Designing an antibody against GlgS

One asparagine of GlgS, a glycogen synthesis protein from Enterobacteriaceae, touched both chains of the starting antibody Fv. It sat in a largely helical site mixing hydrophobic and charged side chains. Every structure and outcome here was computed, so better binding is only a prediction.

Target sequence: MQLVGDRSFVSSRDLDFLAFSFARMRSLGRYLCTDAITGNMDEDCRARFLRHYANCYEQLQENTKKM

Starting design: VH: EVQLVESGGGLVQPGGSLKLSCAASGFTLSKYIVHWVRQASGKGLEWVGRIRTKSRGYATAYAASMRGRLTISRDDSKNTAFLQMNSLKSDDTAMYYCVIPSSFAKQQWGQGTLVTVSS VL: DIVMTQSPLSLSVTPGEPASISCRSSQSVELAPGINLLEWYLQKPGQSPQPLIYLASRRVSGVPDRFSGSGSGTDFTLKIIRVEAEDAGTYYCMQILRAVHTFGQGTRLEIK

Structure prediction before any mutation:
Amino acid sequence: MQLVGDRSFVSSRDLDFLAFSFARMRSLGRYLCTDAITGNMDEDCRARFLRHYANCYEQLQENTKKM
Amino acid sequence: EVQLVESGGGLVQPGGSLKLSCAASGFTLSKYIVHWVRQASGKGLEWVGRIRTKSRGYATAYAASMRGRLTISRDDSKNTAFLQMNSLKSDDTAMYYCVIPSSFAKQQWGQGTLVTVSS
Amino acid sequence: DIVMTQSPLSLSVTPGEPASISCRSSQSVELAPGINLLEWYLQKPGQSPQPLIYLASRRVSGVPDRFSGSGSGTDFTLKIIRVEAEDAGTYYCMQILRAVHTFGQGTRLEIK
């Protein structure tokens, strides 16, 4: 994995928070297209965001799902 | 060292064309979206357009003022992106930068290449 | 395209004093509650722009904590608590909510 100039100015905590926020919105019935966030990300950041988003959404579905 | 170097600027007459290059060194350009931004002398910054990666279909977007006159392309095997400009007008005179974001914020800027459109 | 309007366009500040720059957008740049796709940049004389703030309020790594961003929706502010000589330059806001990004017209900060 190569970052441009060893200069990752955006914290991974912020990326993970955004991914969780998208997952939470979706779990509450509001699907936001991830392209608005990922559309300007490099491949590695995009992959991290989408993985965390999917994991958060699955966890939230298990916690709130009714049978 | 990580660098972006623009080239291909110069003097051109109105109605003419130029192709700008953005050569990356020290990292693999194919992982990154490439943006173009310009700045006329003594004026503010203007976003021109961007091209996404291969996995995103090389999708482009352009500022409304530039649509129909520009084509952004890339050759990942040459670690280079391009801005083809046609039907140039005097108000296209500006310094042109290629820019690579690291996420949301644009982190790596080239030094710029000057385009002068003079009648 | 979303139009970004900055005020003031020029600002002169004594070292050690605060500075405040406003940015308004023609449409909301809030993607979701608490998520505003608004960035701030500083362009020092003779240099390429450098990022300062992302997501309206998050400092880019290495940016001094005297810089702070705030606001939501259509109304945003960049504040510098105690201006230093190296803060001189032109400040731009930029929205990245839409595929077409747009900058504000810039605010030139001079140090007295």
């Amino acid at each position: 994995m190569q970052l441009v100039g060893d200069r990752s100015f955006v914290s991974s905590r912020d990326l993970d928070f955004l991914a969780f926020s998208f997952a939470r919105m979706r779990s509450l019935g509001r699907y936001l297209c991830t392209d608005a966030i990922t559309g300007n990300m490099d491949e590695d950041c995009r992959a991290r965001f989408l993985r965390h988003y999917a994991n958060c959404y699955e966890q939230l579905q298990e916690n709130t799902k009714k049978m | 060292e990580v660098q972006l170097v623009e080239s291909g600027g110069g003097l051109v007459q109105p109605g003419g064309s130029l192709k700008l290059s953005c050569a990356a060194s020290g990292f693999t350009l194919s992982k990154y979206i490439v943006h173009w931004v310009r700045q006329a002398s003594g004026k503010g910054l203007e976003w021109v357009g961007r091209i996404r990666t291969k996995s995103r279909g090389y999708a482009t977007a352009y500022a409304a003022s530039m649509r129909g006159r520009l084509t952004i392309s890339r050759d990942d095997s040459k670690n280079t992106a391009f801005l083809q400009m046609n039907s140039l007008k005097s108000d296209d005179t500006a310094m042109y930068y290629c820019v690579i974001p690291s996420s949301f914020a644009k982190q790596q800027w080239g030094q710029g290449t000057l385009v002068t459109v003079s009648s | 395209d979303i139009v970004m309007t900055q005020s003031p366009l020029s600002l002169s500040v004594t070292p050690g004093e605060p500075a405040s720059i406003s940015c308004r957008s023609s449409q909301s740049v809030e993607l979701a509650p608490g998520i505003n796709l608004l960035e701030w940049y500083l362009q020092k004389p003779g240099q390429s722009p450098q990022p300062l703030i992302y997501l309206a309020s998050r400092r880019v790594s290495g940016v001094p904590d005297r810089f702070s961003g705030s606001g939501s929706g259509t109304d945003f502010t960049l504040k510098i608590i105690r201006v230093e000589a190296e803060d001189a330059g032109t400040y731009y806001c930029m929205q990245i909510l839409r595929a077409v990004h747009t900058f504000g017209q810039g605010t030139r900060l001079e140090i007295k």

H: and L: mark the antibody's heavy and light chains, each numbered sequentially, and residues without a prefix belong to GlgS. Each round was compared with the current lead, initially the starting design.

1. H:Pro101Arg and H:Ser103Asn changed the third heavy-chain loop, where the proline had grazed Asn40 and the serine had rested on Val10. The pair scored above the starting design and became the current lead. Both new side chains made only glancing contacts, but neighbouring H:Ser102 gained hydrogen bonds to Asp42, so the loop may have settled more favorably.

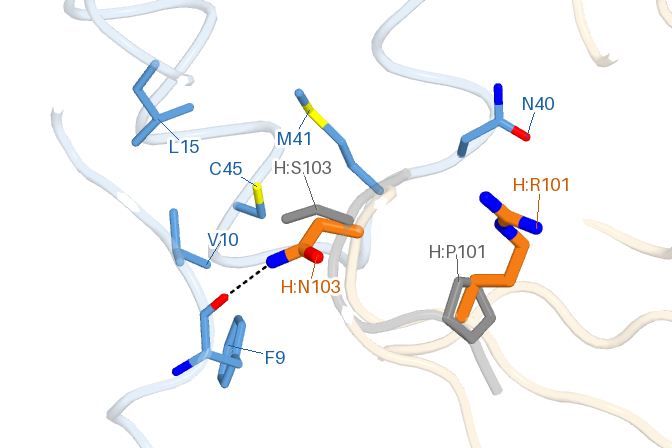
H:Ser103Asn and H:Pro101Arg near Val10, Asn40 and Met41, with old side chains gray, new ones orange and target residues blue. Here and below, any dashes link polar atoms that lie close in one sampled model; only those that persist from model to model count as bonds in the text.

2. H:Ser102Asp replaced the serine bonded to Asp42, while L:Gly34Ser altered a residue that brushed Phe17. The result was inferior by the score. The aspartate lost those hydrogen bonds and put negative charge beside Asp42, a likely penalty; the light-chain serine still only brushed Phe17.

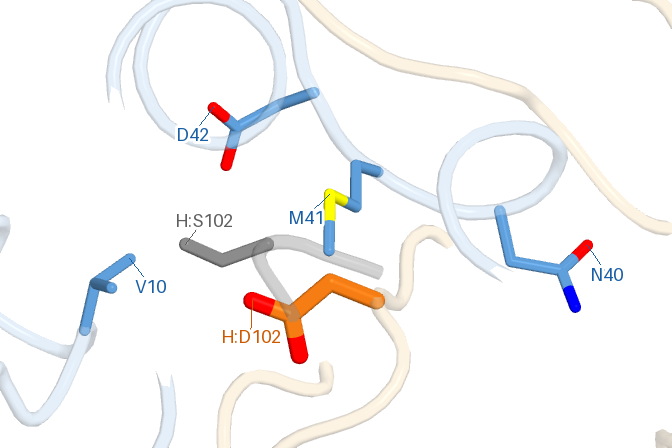
H:Ser102Asp near Asn40 and Asp42, with the old binder laid onto the new pose.

3. H:Tyr32Lys exchanged a ring that lay against Val4 and Asp42. This design scored above the current lead and replaced it. Lysine gave up Val4 but formed a salt bridge with Asp42, suggesting that charge pairing was worth more here than aromatic packing.

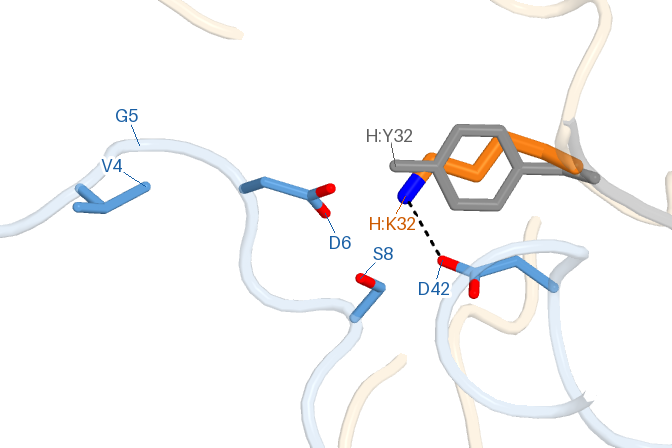
H:Tyr32Lys with Val4 and Asp42.

4. L:Pro33Ala and L:Ile35Met came together. The proline had touched Met25, and the isoleucine had covered Phe17, Leu18, Ser21 and Phe22. The score fell far below the current lead's. Alanine made no stable contact and methionine lost Phe17, so thinner hydrophobic packing may explain the drop.

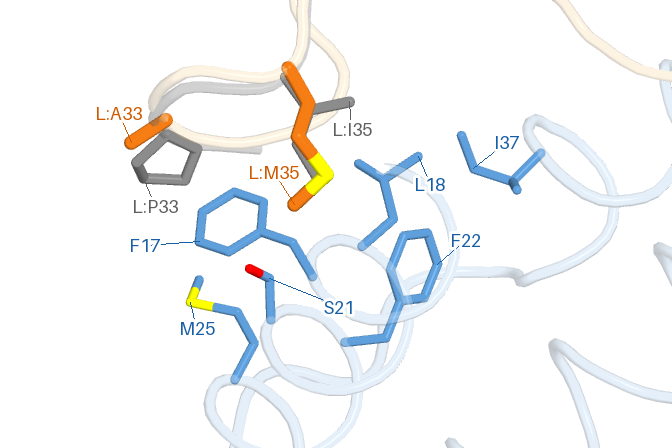
L:Ile35Met and L:Pro33Ala facing Phe17, Leu18, Phe22 and Met25.

5. H:Arg52Gln and L:Arg58Tyr removed salt bridges to Asp35 and Asp14, respectively; the latter arginine had also leaned on Phe17, near Arg13. By the score, this was far inferior. Glutamine bonded to the Gly39 backbone and tyrosine kept Phe17, but neither neutral residue could replace a charge pair, which probably mattered.

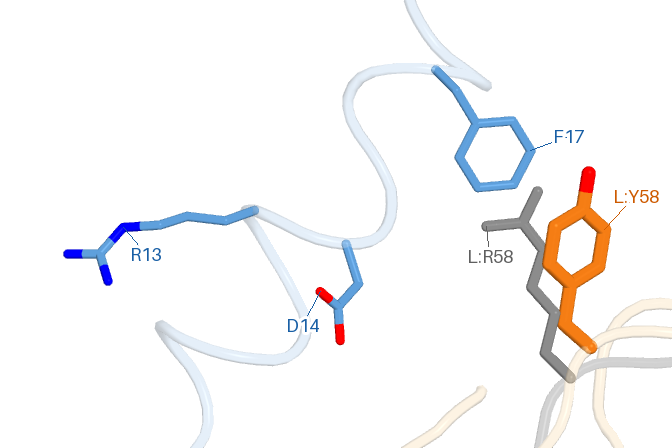
L:Arg58Tyr with Arg13, Asp14 and Phe17.

6. H:Arg56Tyr replaced an arginine that paired with Asp35 but pressed against the like-charged Arg46, and L:Ala32Gln enlarged a residue grazing Leu32. The variant scored far below the current lead. Tyrosine hydrogen-bonded to Thr38 and Arg46, while glutamine reached Ser21, Phe22 and Leu32. These gains apparently did not offset the lost salt bridge or the added bulk, though neither mutation could be blamed alone.

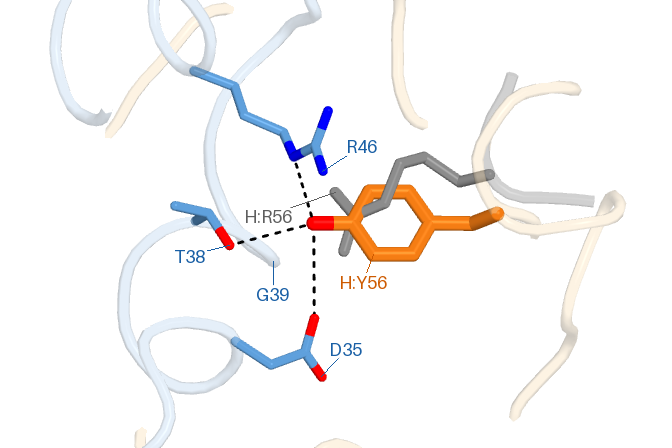
H:Arg56Tyr among Asp35, Thr38 and Arg46.

7. H:Arg101Tyr and H:Asn103Ile revisited the third heavy-chain loop. The arginine had skimmed Asn40 and Asp42; the asparagine now touched Val10 and bonded to the backbone of Ser8 and Phe9. The score was about level, and the current lead stayed. Isoleucine packed against Ile37, Asn40 and Met41 instead, while tyrosine barely reached Asn40, seemingly an even trade.

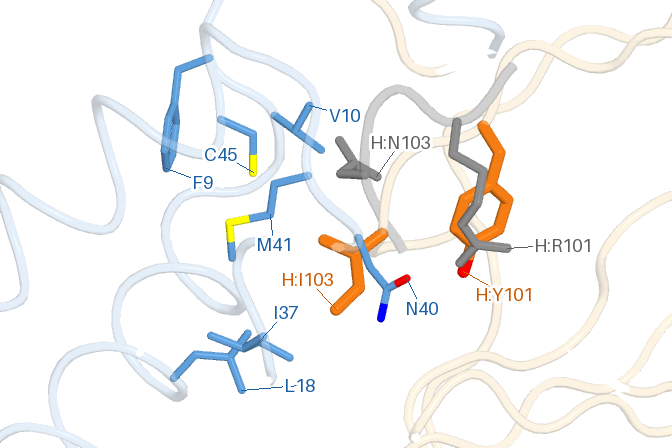
H:Asn103Ile and H:Arg101Tyr near Val10, Ile37, Asn40 and Met41.

8. H:Arg56Glu reversed the charge lying between Asp35 and Arg46, and L:Ile35Leu reshaped the side chain spanning Phe17, Leu18, Ser21 and Phe22. Superior by the score, this became the current lead. Glutamate formed a salt bridge with Arg46, while leucine kept only Phe17 and Leu18. Nearby, H:Arg52 traded its Asp35 salt bridge for hydrogen bonds to Thr38 and the Asp35 backbone. Turning repulsion into attraction at Arg46 was a plausible source of the gain.

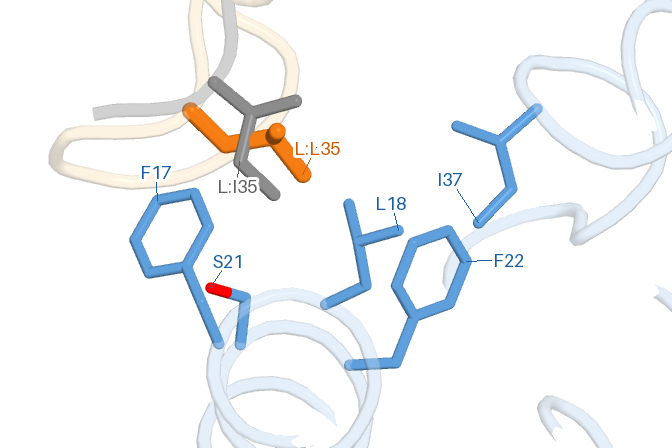
L:Ile35Leu against Phe17, Leu18, Ser21 and Phe22.

9. L:Arg58Gln replaced the partner of Asp14 and Phe17, and L:Ile96Leu changed a residue just touching Ala36 and Asn40. Together they scored far below the current lead. Glutamine held no lasting contact. Leucine packed against Asn40, which lost a hydrogen bond from H:His35, so either site could have been responsible.

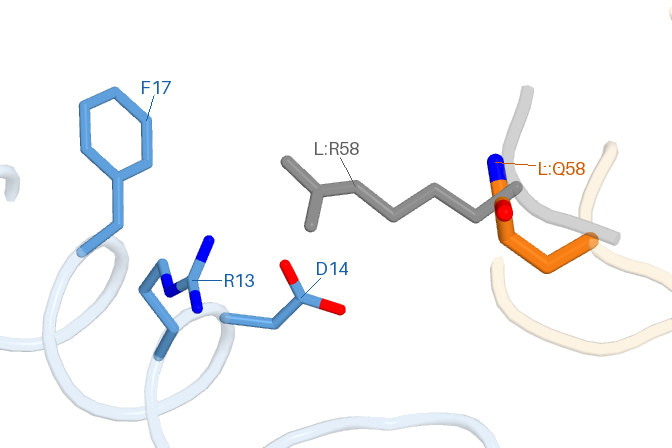
L:Arg58Gln with Arg13, Asp14 and Phe17.

10. H:Ser55Thr added a methyl group to a residue hydrogen-bonded to Glu43 and Arg46. The score hardly moved, and serine stayed. Threonine kept both bonds and added some packing on Glu43, suggesting that the shared hydroxyl did the useful work.

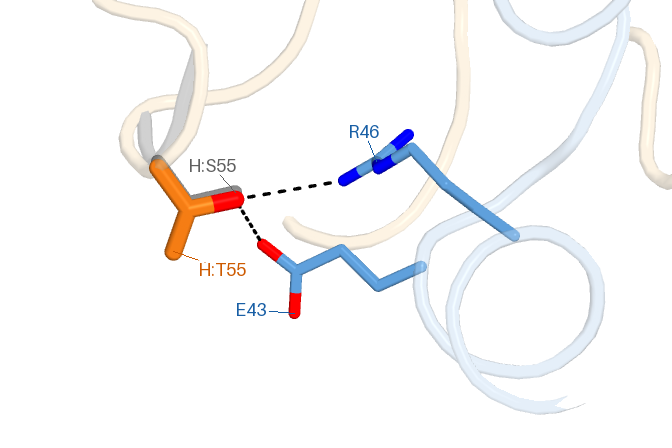
H:Ser55Thr beside Glu43 and Arg46.

11. L:Leu35His changed the side chain resting on Phe17 and Leu18. It proved far inferior by the score. Histidine retained both contacts and even bonded to Ser21, but L:Ala32 lost Met25 and L:Arg58 lost Phe17. A polar ring probably fitted this greasy surface poorly and disturbed its neighbours.

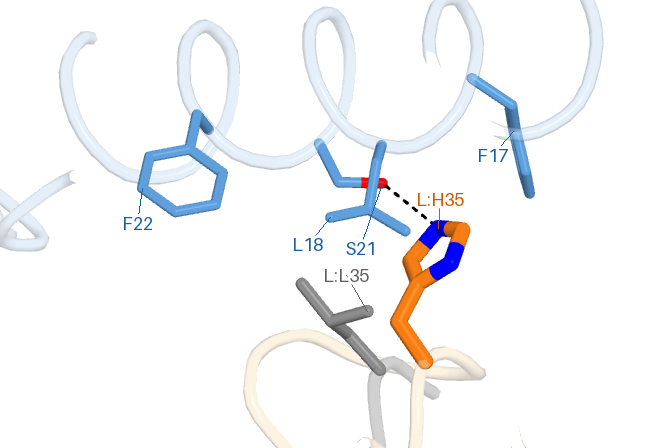
L:Leu35His with Phe17, Leu18 and Ser21.

12. L:Pro33Met removed the proline on Met25, while L:Ile96Leu again changed the residue at the edge of Ala36 and Asn40. This combination landed far below the current lead in score. Methionine left Met25 and only grazed Phe17. Leucine again met Asn40 as the H:His35 bond vanished, hinting at crowding, though its effect was never isolated.

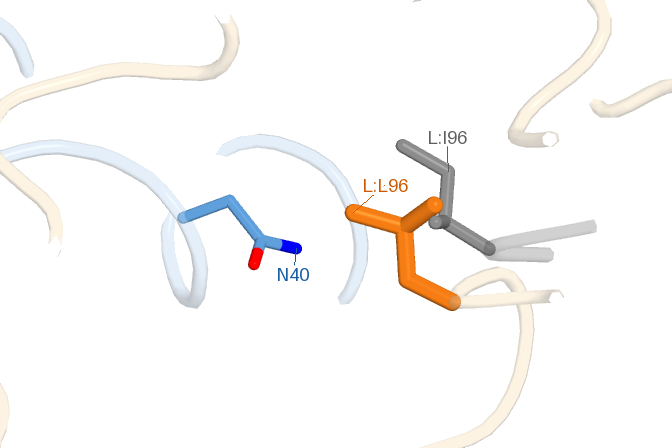
L:Ile96Leu next to Asn40.

13. H:Arg52Gln took away the arginine bonded to Thr38 and the Asp35 backbone, and L:Arg58Ser shortened the one holding Asp14 and Phe17. The design was far inferior by the score. The pose shifted, with glutamine bonding to Arg46 and the Gly39 backbone and serine finding no steady partner. One or both arginines probably helped hold the antibody in position.

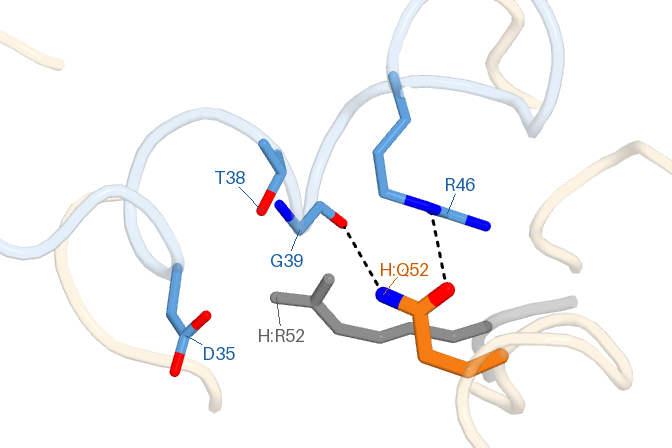
H:Arg52Gln among Asp35, Thr38, Gly39 and Arg46.

14. H:Ile100Val trimmed a residue with no stable target contact, and L:Leu35Ile restored the original side chain over Phe17 and Leu18. The two scored about even with the current lead, which was kept. Valine stayed out of contact, while isoleucine regained Ser21 and Phe22. Either branched side chain seemed to serve, pointing to H:Arg56Glu as the likelier contributor in round 8.

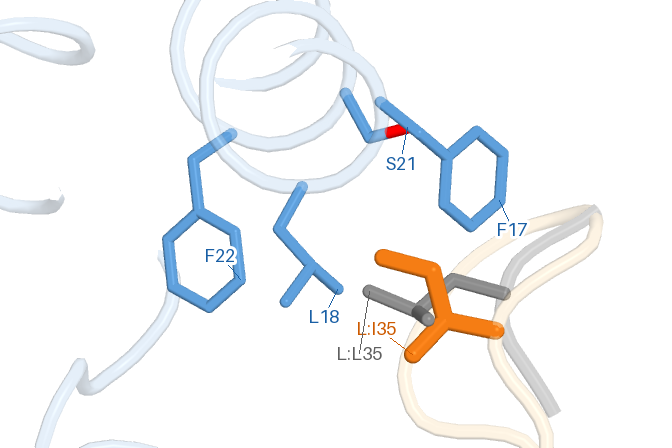
L:Leu35Ile with Phe17, Leu18, Ser21 and Phe22.

15. H:Gln108Tyr altered a residue that no longer touched GlgS consistently. By the score it was roughly a tie, and the mutation was not kept. Tyrosine found no steady contact either, which probably explains the indifference.

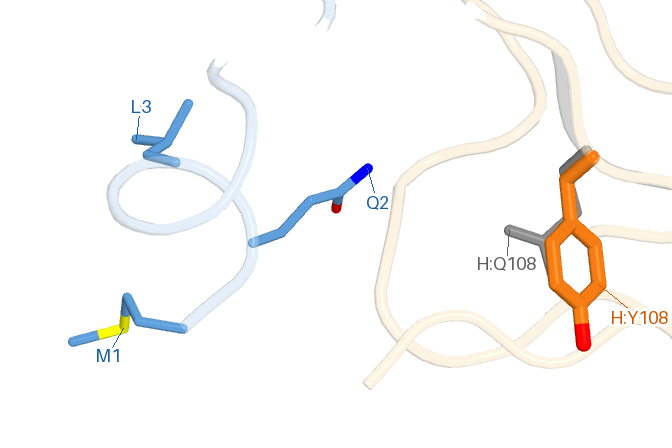
H:Gln108Tyr with Met1, Gln2 and Leu3.

16. L:Arg58Glu reversed the charge of the residue paired with Asp14, resting on Phe17 and lying near Arg13. On its own, it scored far below the current lead. The pose moved, leaving glutamate loosely beside the stretch from Asp6 to Phe9, and H:Phe104 lost Leu18. Pairing with Asp14 apparently mattered more than avoiding Arg13, consistent with the other replacements at this position.

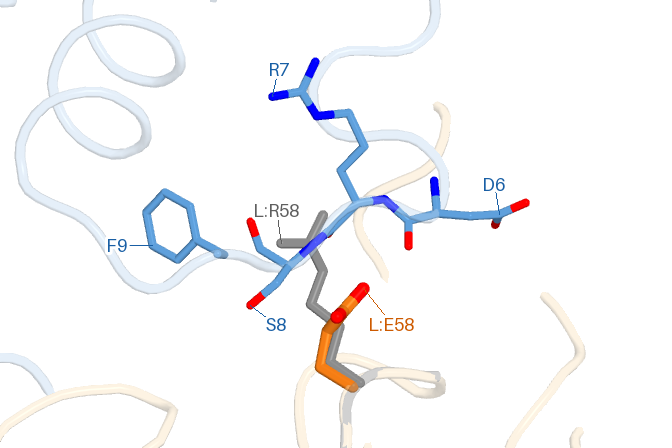
L:Arg58Glu near Asp6, Arg7, Ser8 and Phe9, with the old binder laid onto the new pose.

The best design was the lead from round 8, carrying H:Tyr32Lys, H:Arg56Glu, H:Pro101Arg, H:Ser103Asn and L:Ile35Leu. It scored far above the starting design, with a confidently predicted interface.

Final design: VH: EVQLVESGGGLVQPGGSLKLSCAASGFTLSKKIVHWVRQASGKGLEWVGRIRTKSEGYATAYAASMRGRLTISRDDSKNTAFLQMNSLKSDDTAMYYCVIRSNFAKQQWGQGTLVTVSS VL: DIVMTQSPLSLSVTPGEPASISCRSSQSVELAPGLNLLEWYLQKPGQSPQPLIYLASRRVSGVPDRFSGSGSGTDFTLKIIRVEAEDAGTYYCMQILRAVHTFGQGTRLEIK

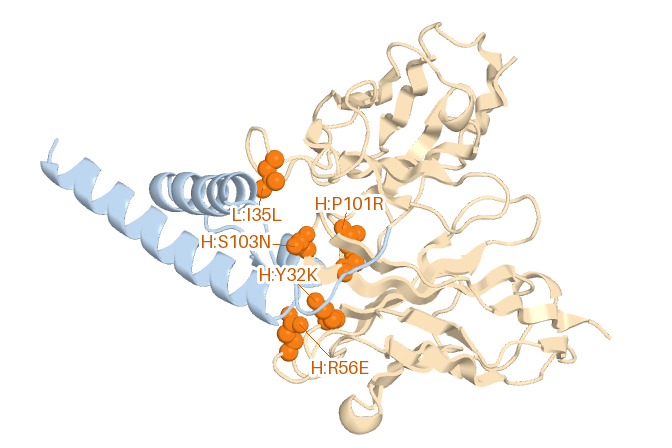
The whole final complex, with GlgS pale blue, the antibody pale orange and the side chains that differ from the start as orange spheres.

For this target, the predictions favored matched charges: L:Arg58 against Asp14, H:Lys32 against Asp42 and H:Glu56 against Arg46. They favored leucine or isoleucine at L:35 over Phe17 and Leu18, and a small hydroxyl side chain at H:55 for Glu43 and Arg46. L:Pro33 on Met25, H:Arg52 near Asp35 and Thr38, and L:Ile96 near Asn40 also looked worth keeping, although each was changed only alongside another residue.

Among the positions never mutated, H:Phe104 covered Leu18 and Ile37, H:Lys31 paired with Asp44, and H:His35 and L:His101 hydrogen-bonded to Asn40. The models argued against an acid facing Asp14 or, less firmly, Asp42, and against histidine on the hydrophobic patch. Extra hydrogen bonds were no guarantee of better predicted binding when a salt bridge or nearby packing was lost.